Mutational analysis of a nanobody designed against acyl-CoA thioester hydrolase

The target was acyl-CoA thioester hydrolase from Actinomycetes: MSDQFSVRVSVRGYEIDGNGHVSSAVLMQYGQHSRWEALQAAGIDYDVLTARRVGPVSLEETIRYRHEVLAGDELDVTCSYHWGEGHTFRIEQELRRIDGILLAEIANIGGVLDLNSRRLVPDPASYWRQAAARPDVIGL

The starting nanobody, numbered sequentially along its chain, was: QLQLVESGGGLVQAGGSLRLSCTASGSTDVMGWFRQGPGKEREFVAYIFVLIGITYYADSVKGRFTISRDNAKNTLYLQMNSLKSEDTAVYYCAANSAGMIFLDVWGKGTRVTVSS

Co-folded model of the target and the binder:
């Protein structure tokens, strides 16, 4: 809804290469920022991660470019979690200029890494539902 | 293997200033500072997203500390102004390893002592 989590960012001039283009690395970092902010808003902060000895991980990340991104653009970077029955989940993100133009899409396959065993938590949805103060923010 | 080397710690009078540095041996997406006072848990101080420059500060340091980065030198800074005795701590540089969404790699720390 507004149901979909998002953060507002402004594209800065120093993030532009010599051709006037925003690099793929910068766009992916906007995605990472939104994913982290969604966890924070759900109540999964540094204290929670430390106490539980877990780290959220990105296992696969795909970016699809739809429109050129320019300095001065104001973007909403969305973050939608999609939970399955396995040890991984999908995160879908849109980088959308405030006038409605879709600039890029980021698809992520994520997991929750147990930092002691170095294995993925088998049911991350159940795990986050128990850990989060606001699980609805990440679709739980 | 990402390595973090802090420097700049020392003894300073209350009200004084100190600048911490941290050099990273490789690429990372997020860097930050944490601190641990005597007998206390490690606590968040500030972090920065390396490429996009978004910063966050703990309430206790907001307005007094500034986090910044020199991308050419792959070096993180923490400018600490208006220091107080409660800022006495070991300060740790931290960064994320590849694939981690947030910080999981730590330096050895640099000691800051604020005398009254």
């Amino acid at each position: 809804m507004s149901d979909q989590f998002s953060v507002r960012v402004s594209v800065r001039g120093y993030e532009i290469d010599g051709n006037g283009h925003v690099s793929s690395a910068v766009l992916m970092q906007y995605g990472q920022h939104s994913r982290w902010e969604a966890l924070q808003a759900a109540g999964i902060d540094y204290d929670v991660l430390t106490a539980r000895r877990v780290g959220p991980v990105s296992l696969e990340e795909t970016i699809r470019y739809r429109h050129e991104v320019l300095a001065g653009d104001e973007l909403d970077v969305t973050c939608s979690y999609h939970w399955g029955e396995g040890h991984t989940f999908r995160i879908e993100q849109e980088l959308r200029r405030i006038d409605g133009i879709l600039l890029a899409e980021i698809a992520n396959i994520g997991g929750v890494l147990d930092l002691n065993s170095r294995r993925l938590v088998p049911d991350p949805a159940s795990y986050w539902r128990q850990a989060a103060a606001r699980p609805d923010v990440i679709g739980l | 293997q990402l390595q973090l080397v802090e420097s700049g710690g020392g003894l300073v009078q209350a009200g004084g200033s100190l600048r911490l540095s941290c050099t990273a041996s490789g690429s990372t997406d997020v860097m930050g500072w944490f601190r641990q006072g005597p007998g206390k848990e490690r606590e968040f101080v500030a972090y920065i997203f390396v490429l996009i420059g978004i910063t966050y500060y703990a309430d206790s340091v907001k307005g007094r500390f500034t986090i910044s980065r020199d991308n050419a030198k792959n070096t993180l800074y923490l400018q600490m102004n208006s220091l107080k005795s409660e800022d006495t701590a070991v300060y740790y540089c931290a960064a994320n390893s590849a694939g981690m969404i947030f910080l999981d790699v730590w330096g050895k720390g640099t000691r800051v002592t604020v005398s009254s």

All structures and outcomes reported here came from computed predictions of the interface, and no affinity was measured.

Trial 1. I52K replaced the binder's Ile52, which lay against Gln29, Tyr30 and His33 on a target helix and hydrogen-bonded to Gln29 through its backbone. The variant scored far below the parent, the best design at that point, and was discarded. It could not be placed reliably on the target, possibly because partly burying a charged amine costs it favorable interactions with water.

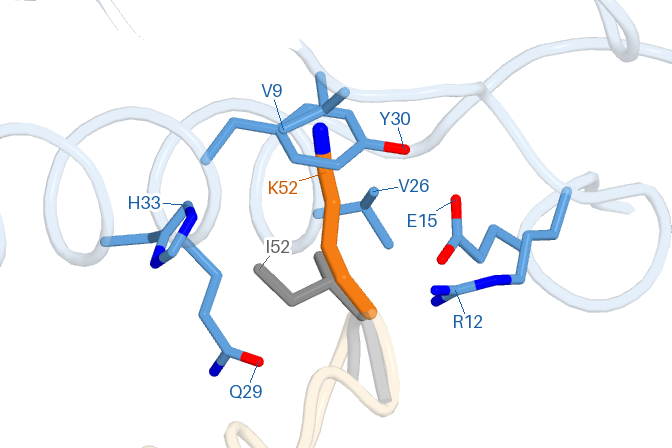
I52K overlaid on the parent's pose, with the old side chain in gray, the new one in orange and target residues, including Gln29, Tyr30 and His33, in blue. In every panel, a dashed line is a polar contact in that particular model; the description keeps to bonds found in a majority of the models.

Trial 2. The binder's Ile101, mutated in I101Y, touched target Trp36 and Pro56, and its backbone hydrogen-bonded to Gln32 and Pro56. The variant scored about level with the parent, which was retained. Tyr101 kept the backbone bond to Pro56, hydrogen-bonded to target Arg35 and Asn108, and lay along the strand from Pro56 to Ser58. Losses nearby, including the contact of binder Phe102 with target Trp36, may have offset these gains.

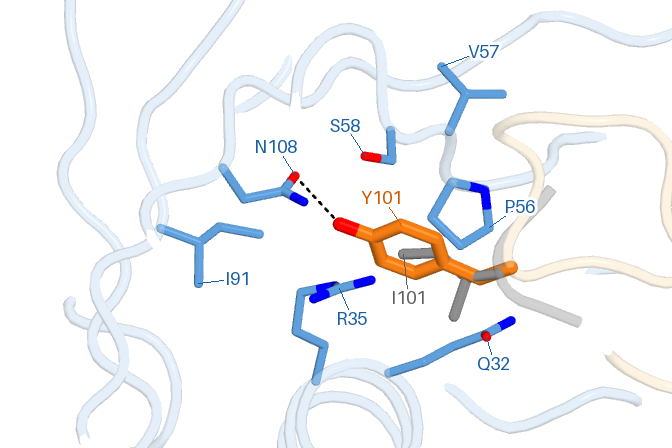
I101Y among target Arg35, Pro56, Val57, Ser58 and Asn108.

Trial 3. Y56R exchanged the binder's Tyr56, which both touched and hydrogen-bonded to target His33 and Glu37. This mutation was expected to enhance affinity, and the variant became the parent. Arg56 formed a salt bridge with Glu37, while binder Ile52 gained contact with target Val26. Pairing a positive side chain with the carboxylate probably more than repaid the lost interactions with His33.

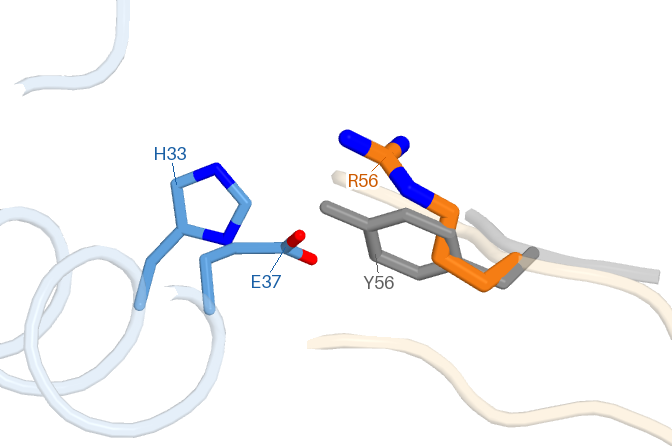
Y56R beside target His33 and Glu37.

Trial 4. I52K was applied to the new parent, in which binder Ile52 sat among target Glu15, Val26, Gln29 and Tyr30. A large reduction in affinity was predicted, and isoleucine stayed. Again no dependable model of the complex emerged. Even with the acidic Glu15 close by, the site appeared to need a nonpolar side chain.

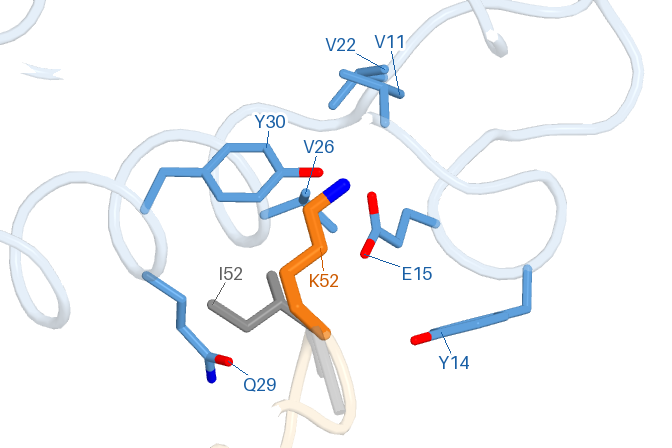
I52K superimposed on the parent's pose near target Glu15, Val26, Gln29 and Tyr30.

Trial 5. F49G removed the ring of binder Phe49, which rested on target Gln32 and His33. The design scored far below the parent and was dropped. Its binding mode was uncertain, but glycine would be likely to leave a gap against the target helix and might also loosen the nanobody's own backbone.

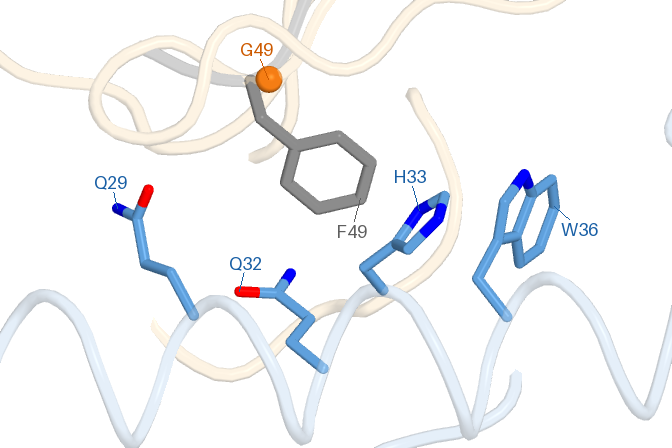
F49G facing target Gln29, Gln32, His33 and Trp36.

Trial 6. In F102V, valine replaced the binder's Phe102, which contacted a hydrophobic group of target residues, Trp36, Tyr46 and Leu49. The mutation was expected to reduce affinity and was not kept. Val102 lay against target Gly55 and Pro56 instead, and binder Met100 lost its contact with Gly55. Valine was presumably too short to reach the surface that the ring had covered.

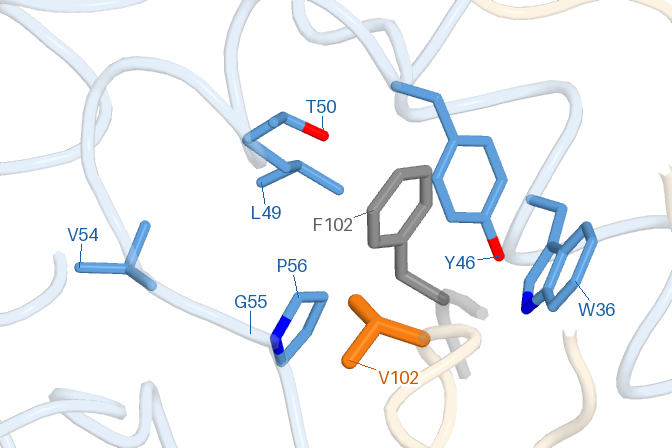
F102V with target Trp36, Tyr46, Leu49, Gly55 and Pro56.

Trial 7. I54K put lysine in place of binder Ile54, which leaned on target His33. The variant scored below the parent and was set aside. Lys54 still touched His33, while binder Ile52 traded its contact with target Val26 for one with His33. These small shifts did not clearly explain the result, although a branched hydrocarbon may cover the histidine ring better than a flexible, charged chain.

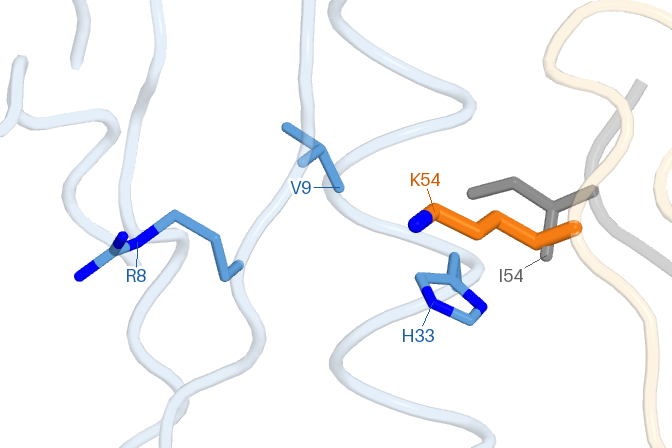
I54K near target Arg8, Val9 and His33.

Trial 8. I52Q introduced a neutral amide where binder Ile52 met target Glu15, Val26, Gln29 and Tyr30. Predicted affinity fell sharply, so the parent was unchanged. No convincing bound arrangement was found. Together with the lysine results, this suggested that polarity or the loss of the branched shape was enough to disrupt the site, even without a charge.

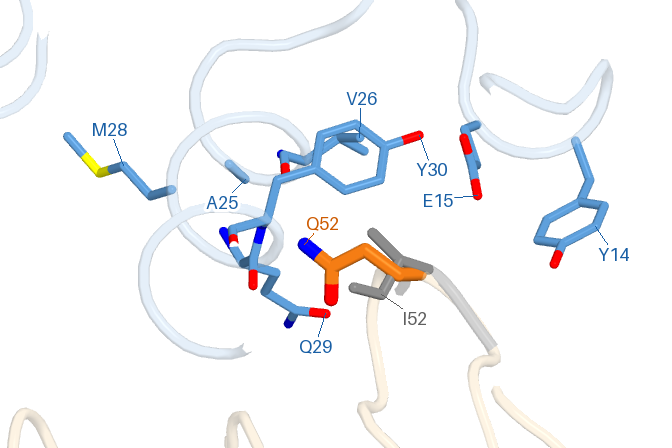
I52Q laid onto the parent's pose among target Glu15, Val26, Gln29 and Tyr30.

Trial 9. The binder's Val30 touched target Trp36 before V30D converted it to aspartate. This variant scored far below the parent and was not pursued. Its position on the target could not be established. A short, strongly hydrated carboxylate was probably a poor substitute for hydrocarbon beside the indole ring.

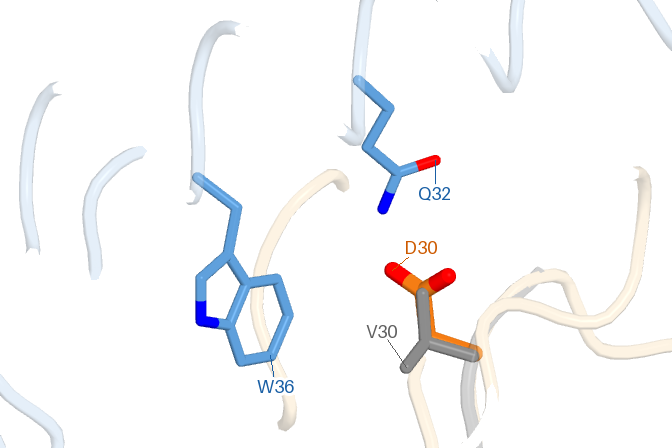
V30D overlaid on the parent's pose beside target Gln32 and Trp36.

Trial 10. I52V shortened binder Ile52 by one carbon at its site among target Glu15, Val26, Gln29 and Tyr30. Affinity was expected to decrease, though less than with lysine or glutamine, and isoleucine was retained. Val52 kept all four contacts and the backbone hydrogen bond to Gln29, and added another to target Tyr14. The contacts alone therefore did not account for the decline; the smaller side chain may simply have filled the space less completely.

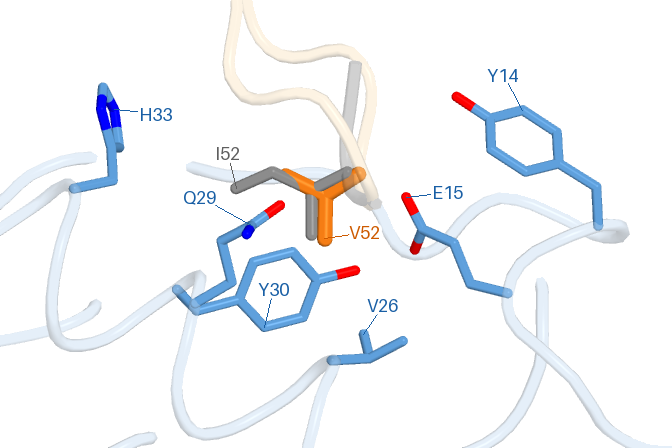
I52V surrounded by target Tyr14, Glu15, Val26, Gln29 and Tyr30.

Trial 11. L51S altered binder Leu51, which covered target Ala25, Val26 and Gln29 and made a backbone hydrogen bond to Gln29. Scoring far below the parent, the variant was rejected. The prediction gave no trustworthy placement for it. Serine, being small and polar, probably could not cover this largely nonpolar stretch of helix as leucine had.

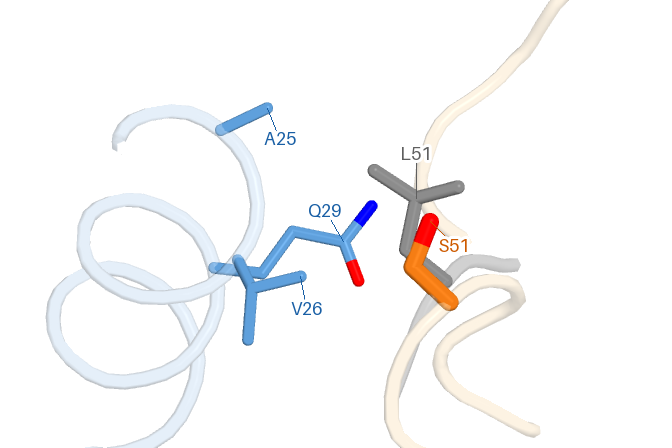
L51S against target Ala25, Val26 and Gln29.

Trial 12. M100R replaced binder Met100, which lay across the target strand residues Gly55, Val57 and Leu113. The variant scored above the parent and took its place. Arg100 touched Val57 and made a backbone hydrogen bond to target Gln32. Binder Phe102 left target Trp36 and gained Gly55 and Leu115, while binder Arg56 reached target Gln40. Since no salt bridge appeared at Arg100, the benefit may have come from this resettling of the interface rather than from the charge.

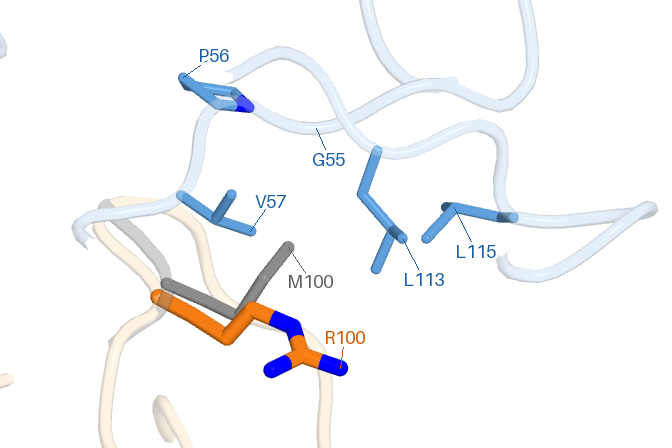
M100R with target Gly55, Val57, Leu113 and Leu115.

Trial 13. I101Q changed binder Ile101, which in this parent contacted target Gln32, Arg35 and Pro56 and paired with the Pro56 backbone. The mutation was expected to enhance affinity and was carried forward. Gln101 preserved that pairing, hydrogen-bonded to target Arg35 and Trp36, and fitted against Trp36, Pro56, Val57 and Ser58. A slender amide seemed to suit these polar partners well enough to outweigh hydrogen bonds lost from binder Asp29 to target Gln29 and from binder Tyr47 to target Glu37.

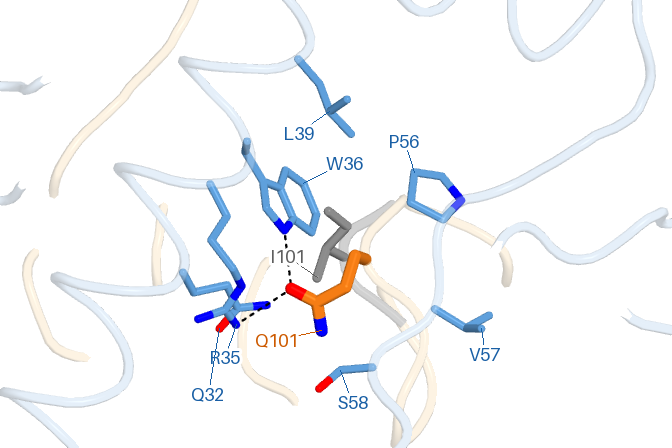
I101Q among target Arg35, Trp36, Pro56, Val57 and Ser58.

Trial 14. Q101W substituted tryptophan for binder Gln101, the hydrogen-bonding partner of target Arg35 and Trp36. The design scored below the parent, and glutamine remained. Trp101 reached further, to target Leu39, Tyr81 and Ile91, and hydrogen-bonded to Ser58. However, the bonds to Arg35 and Trp36 disappeared, as did the contact of binder Arg100 with target Leu113. The broader packing apparently did not make up for them.

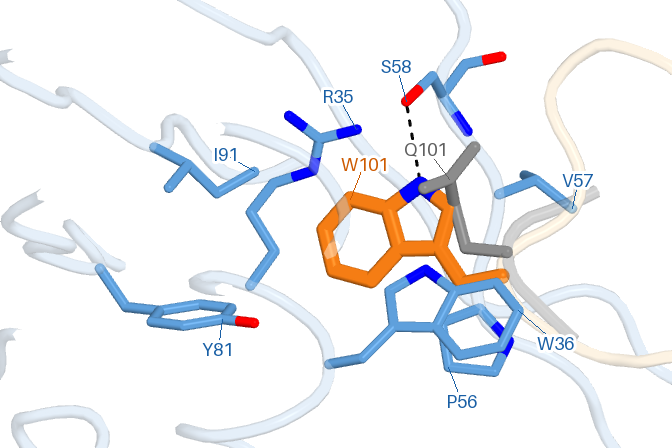
Q101W with target Arg35, Trp36, Ser58, Tyr81 and Ile91.

Trial 15. Q101F placed phenylalanine at the same binder position, where glutamine linked target Arg35 and Trp36 to the Pro56 strand. This mutation was predicted to reduce affinity and was not adopted. Phe101 kept the backbone pairing and added contact with target Ile91, but its ring could not replace the amide's hydrogen bonds, and binder Arg100 again lost target Leu113. With tyrosine having only matched isoleucine, aromatic bulk appeared to offer no advantage here.

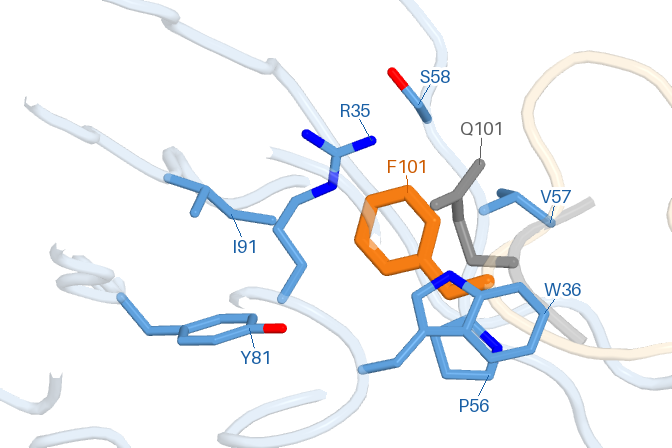
Q101F beside target Arg35, Trp36, Pro56 and Ile91.

Trial 16. G53A added a methyl group to binder Gly53, which only grazed target Arg12. Expected affinity was essentially unchanged, and the parent was kept. Ala53 made similarly marginal contact with target Tyr14, and binder Leu103 picked up target Trp36. The position probably lay at the rim of the interface, where a methyl group mattered little.

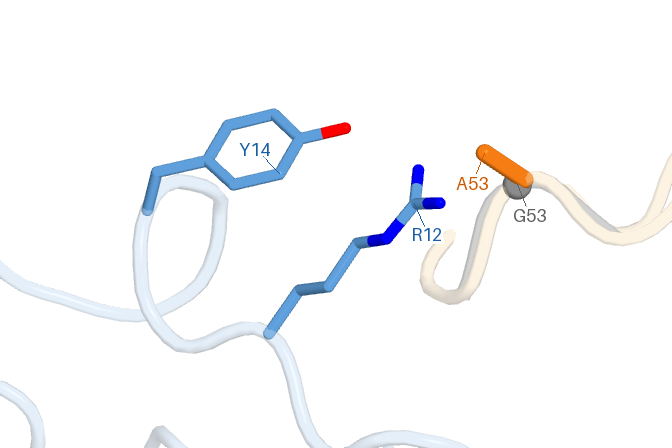
G53A near target Arg12 and Tyr14.

Trial 17. F102K replaced binder Phe102, by then seated against target Tyr46, Gly55, Pro56 and Leu115. The variant scored far below the parent and was discarded. Lys102 retained only Gly55, and neighboring interactions also gave way, including the hydrogen bond from binder Gln101 to target Trp36. As with valine, the likely cause was the loss of a broad ring from a hydrophobic surface, here compounded by a charge.

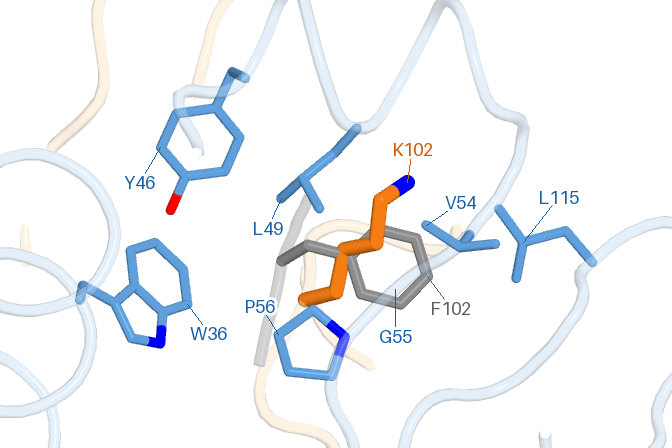
F102K with target Tyr46, Gly55, Pro56 and Leu115.

The best design overall carried Y56R/M100R/I101Q and scored far above the starting nanobody: QLQLVESGGGLVQAGGSLRLSCTASGSTDVMGWFRQGPGKEREFVAYIFVLIGITRYADSVKGRFTISRDNAKNTLYLQMNSLKSEDTAVYYCAANSAGRQFLDVWGKGTRVTVSS

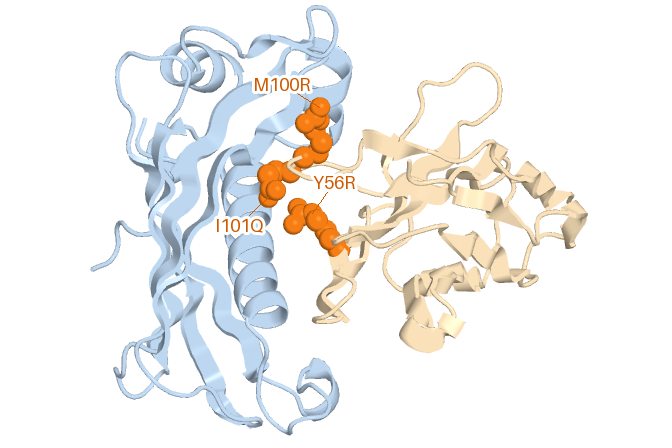
The whole final complex, with the target in pale blue, the binder in pale orange and the Y56R/M100R/I101Q side chains as orange spheres.

Taken together, the predictions favored a binder that covered the target helix from Ala25 to Trp36 with nonpolar side chains. Binder Val30, Phe49, Leu51 and Ile52 appeared to carry this part of the interface, supported by Ile54, and at position 52 even valine fell short of isoleucine. A second hydrophobic surface, around target Tyr46, Pro56 and Leu115, was best served by the aromatic ring of binder Phe102.

Polar side chains were favored where they met specific partners: arginine at binder position 56 opposite target Glu37, and glutamine at 101 beside target Arg35 and Trp36. The loop bearing Gln101 was also held in the model by backbone hydrogen bonds to target Pro56 and Ser58. Arginine was preferred to methionine at binder position 100 for less certain reasons, since it finished against target Leu113 but near the like charge of Arg118. The predictions argued against the charged or polar replacements tried at binder positions 30, 51, 52, 54 and 102, against shrinking Phe49, Ile52 or Phe102, and against trading the hydrogen bonds of Gln101 for aromatic bulk.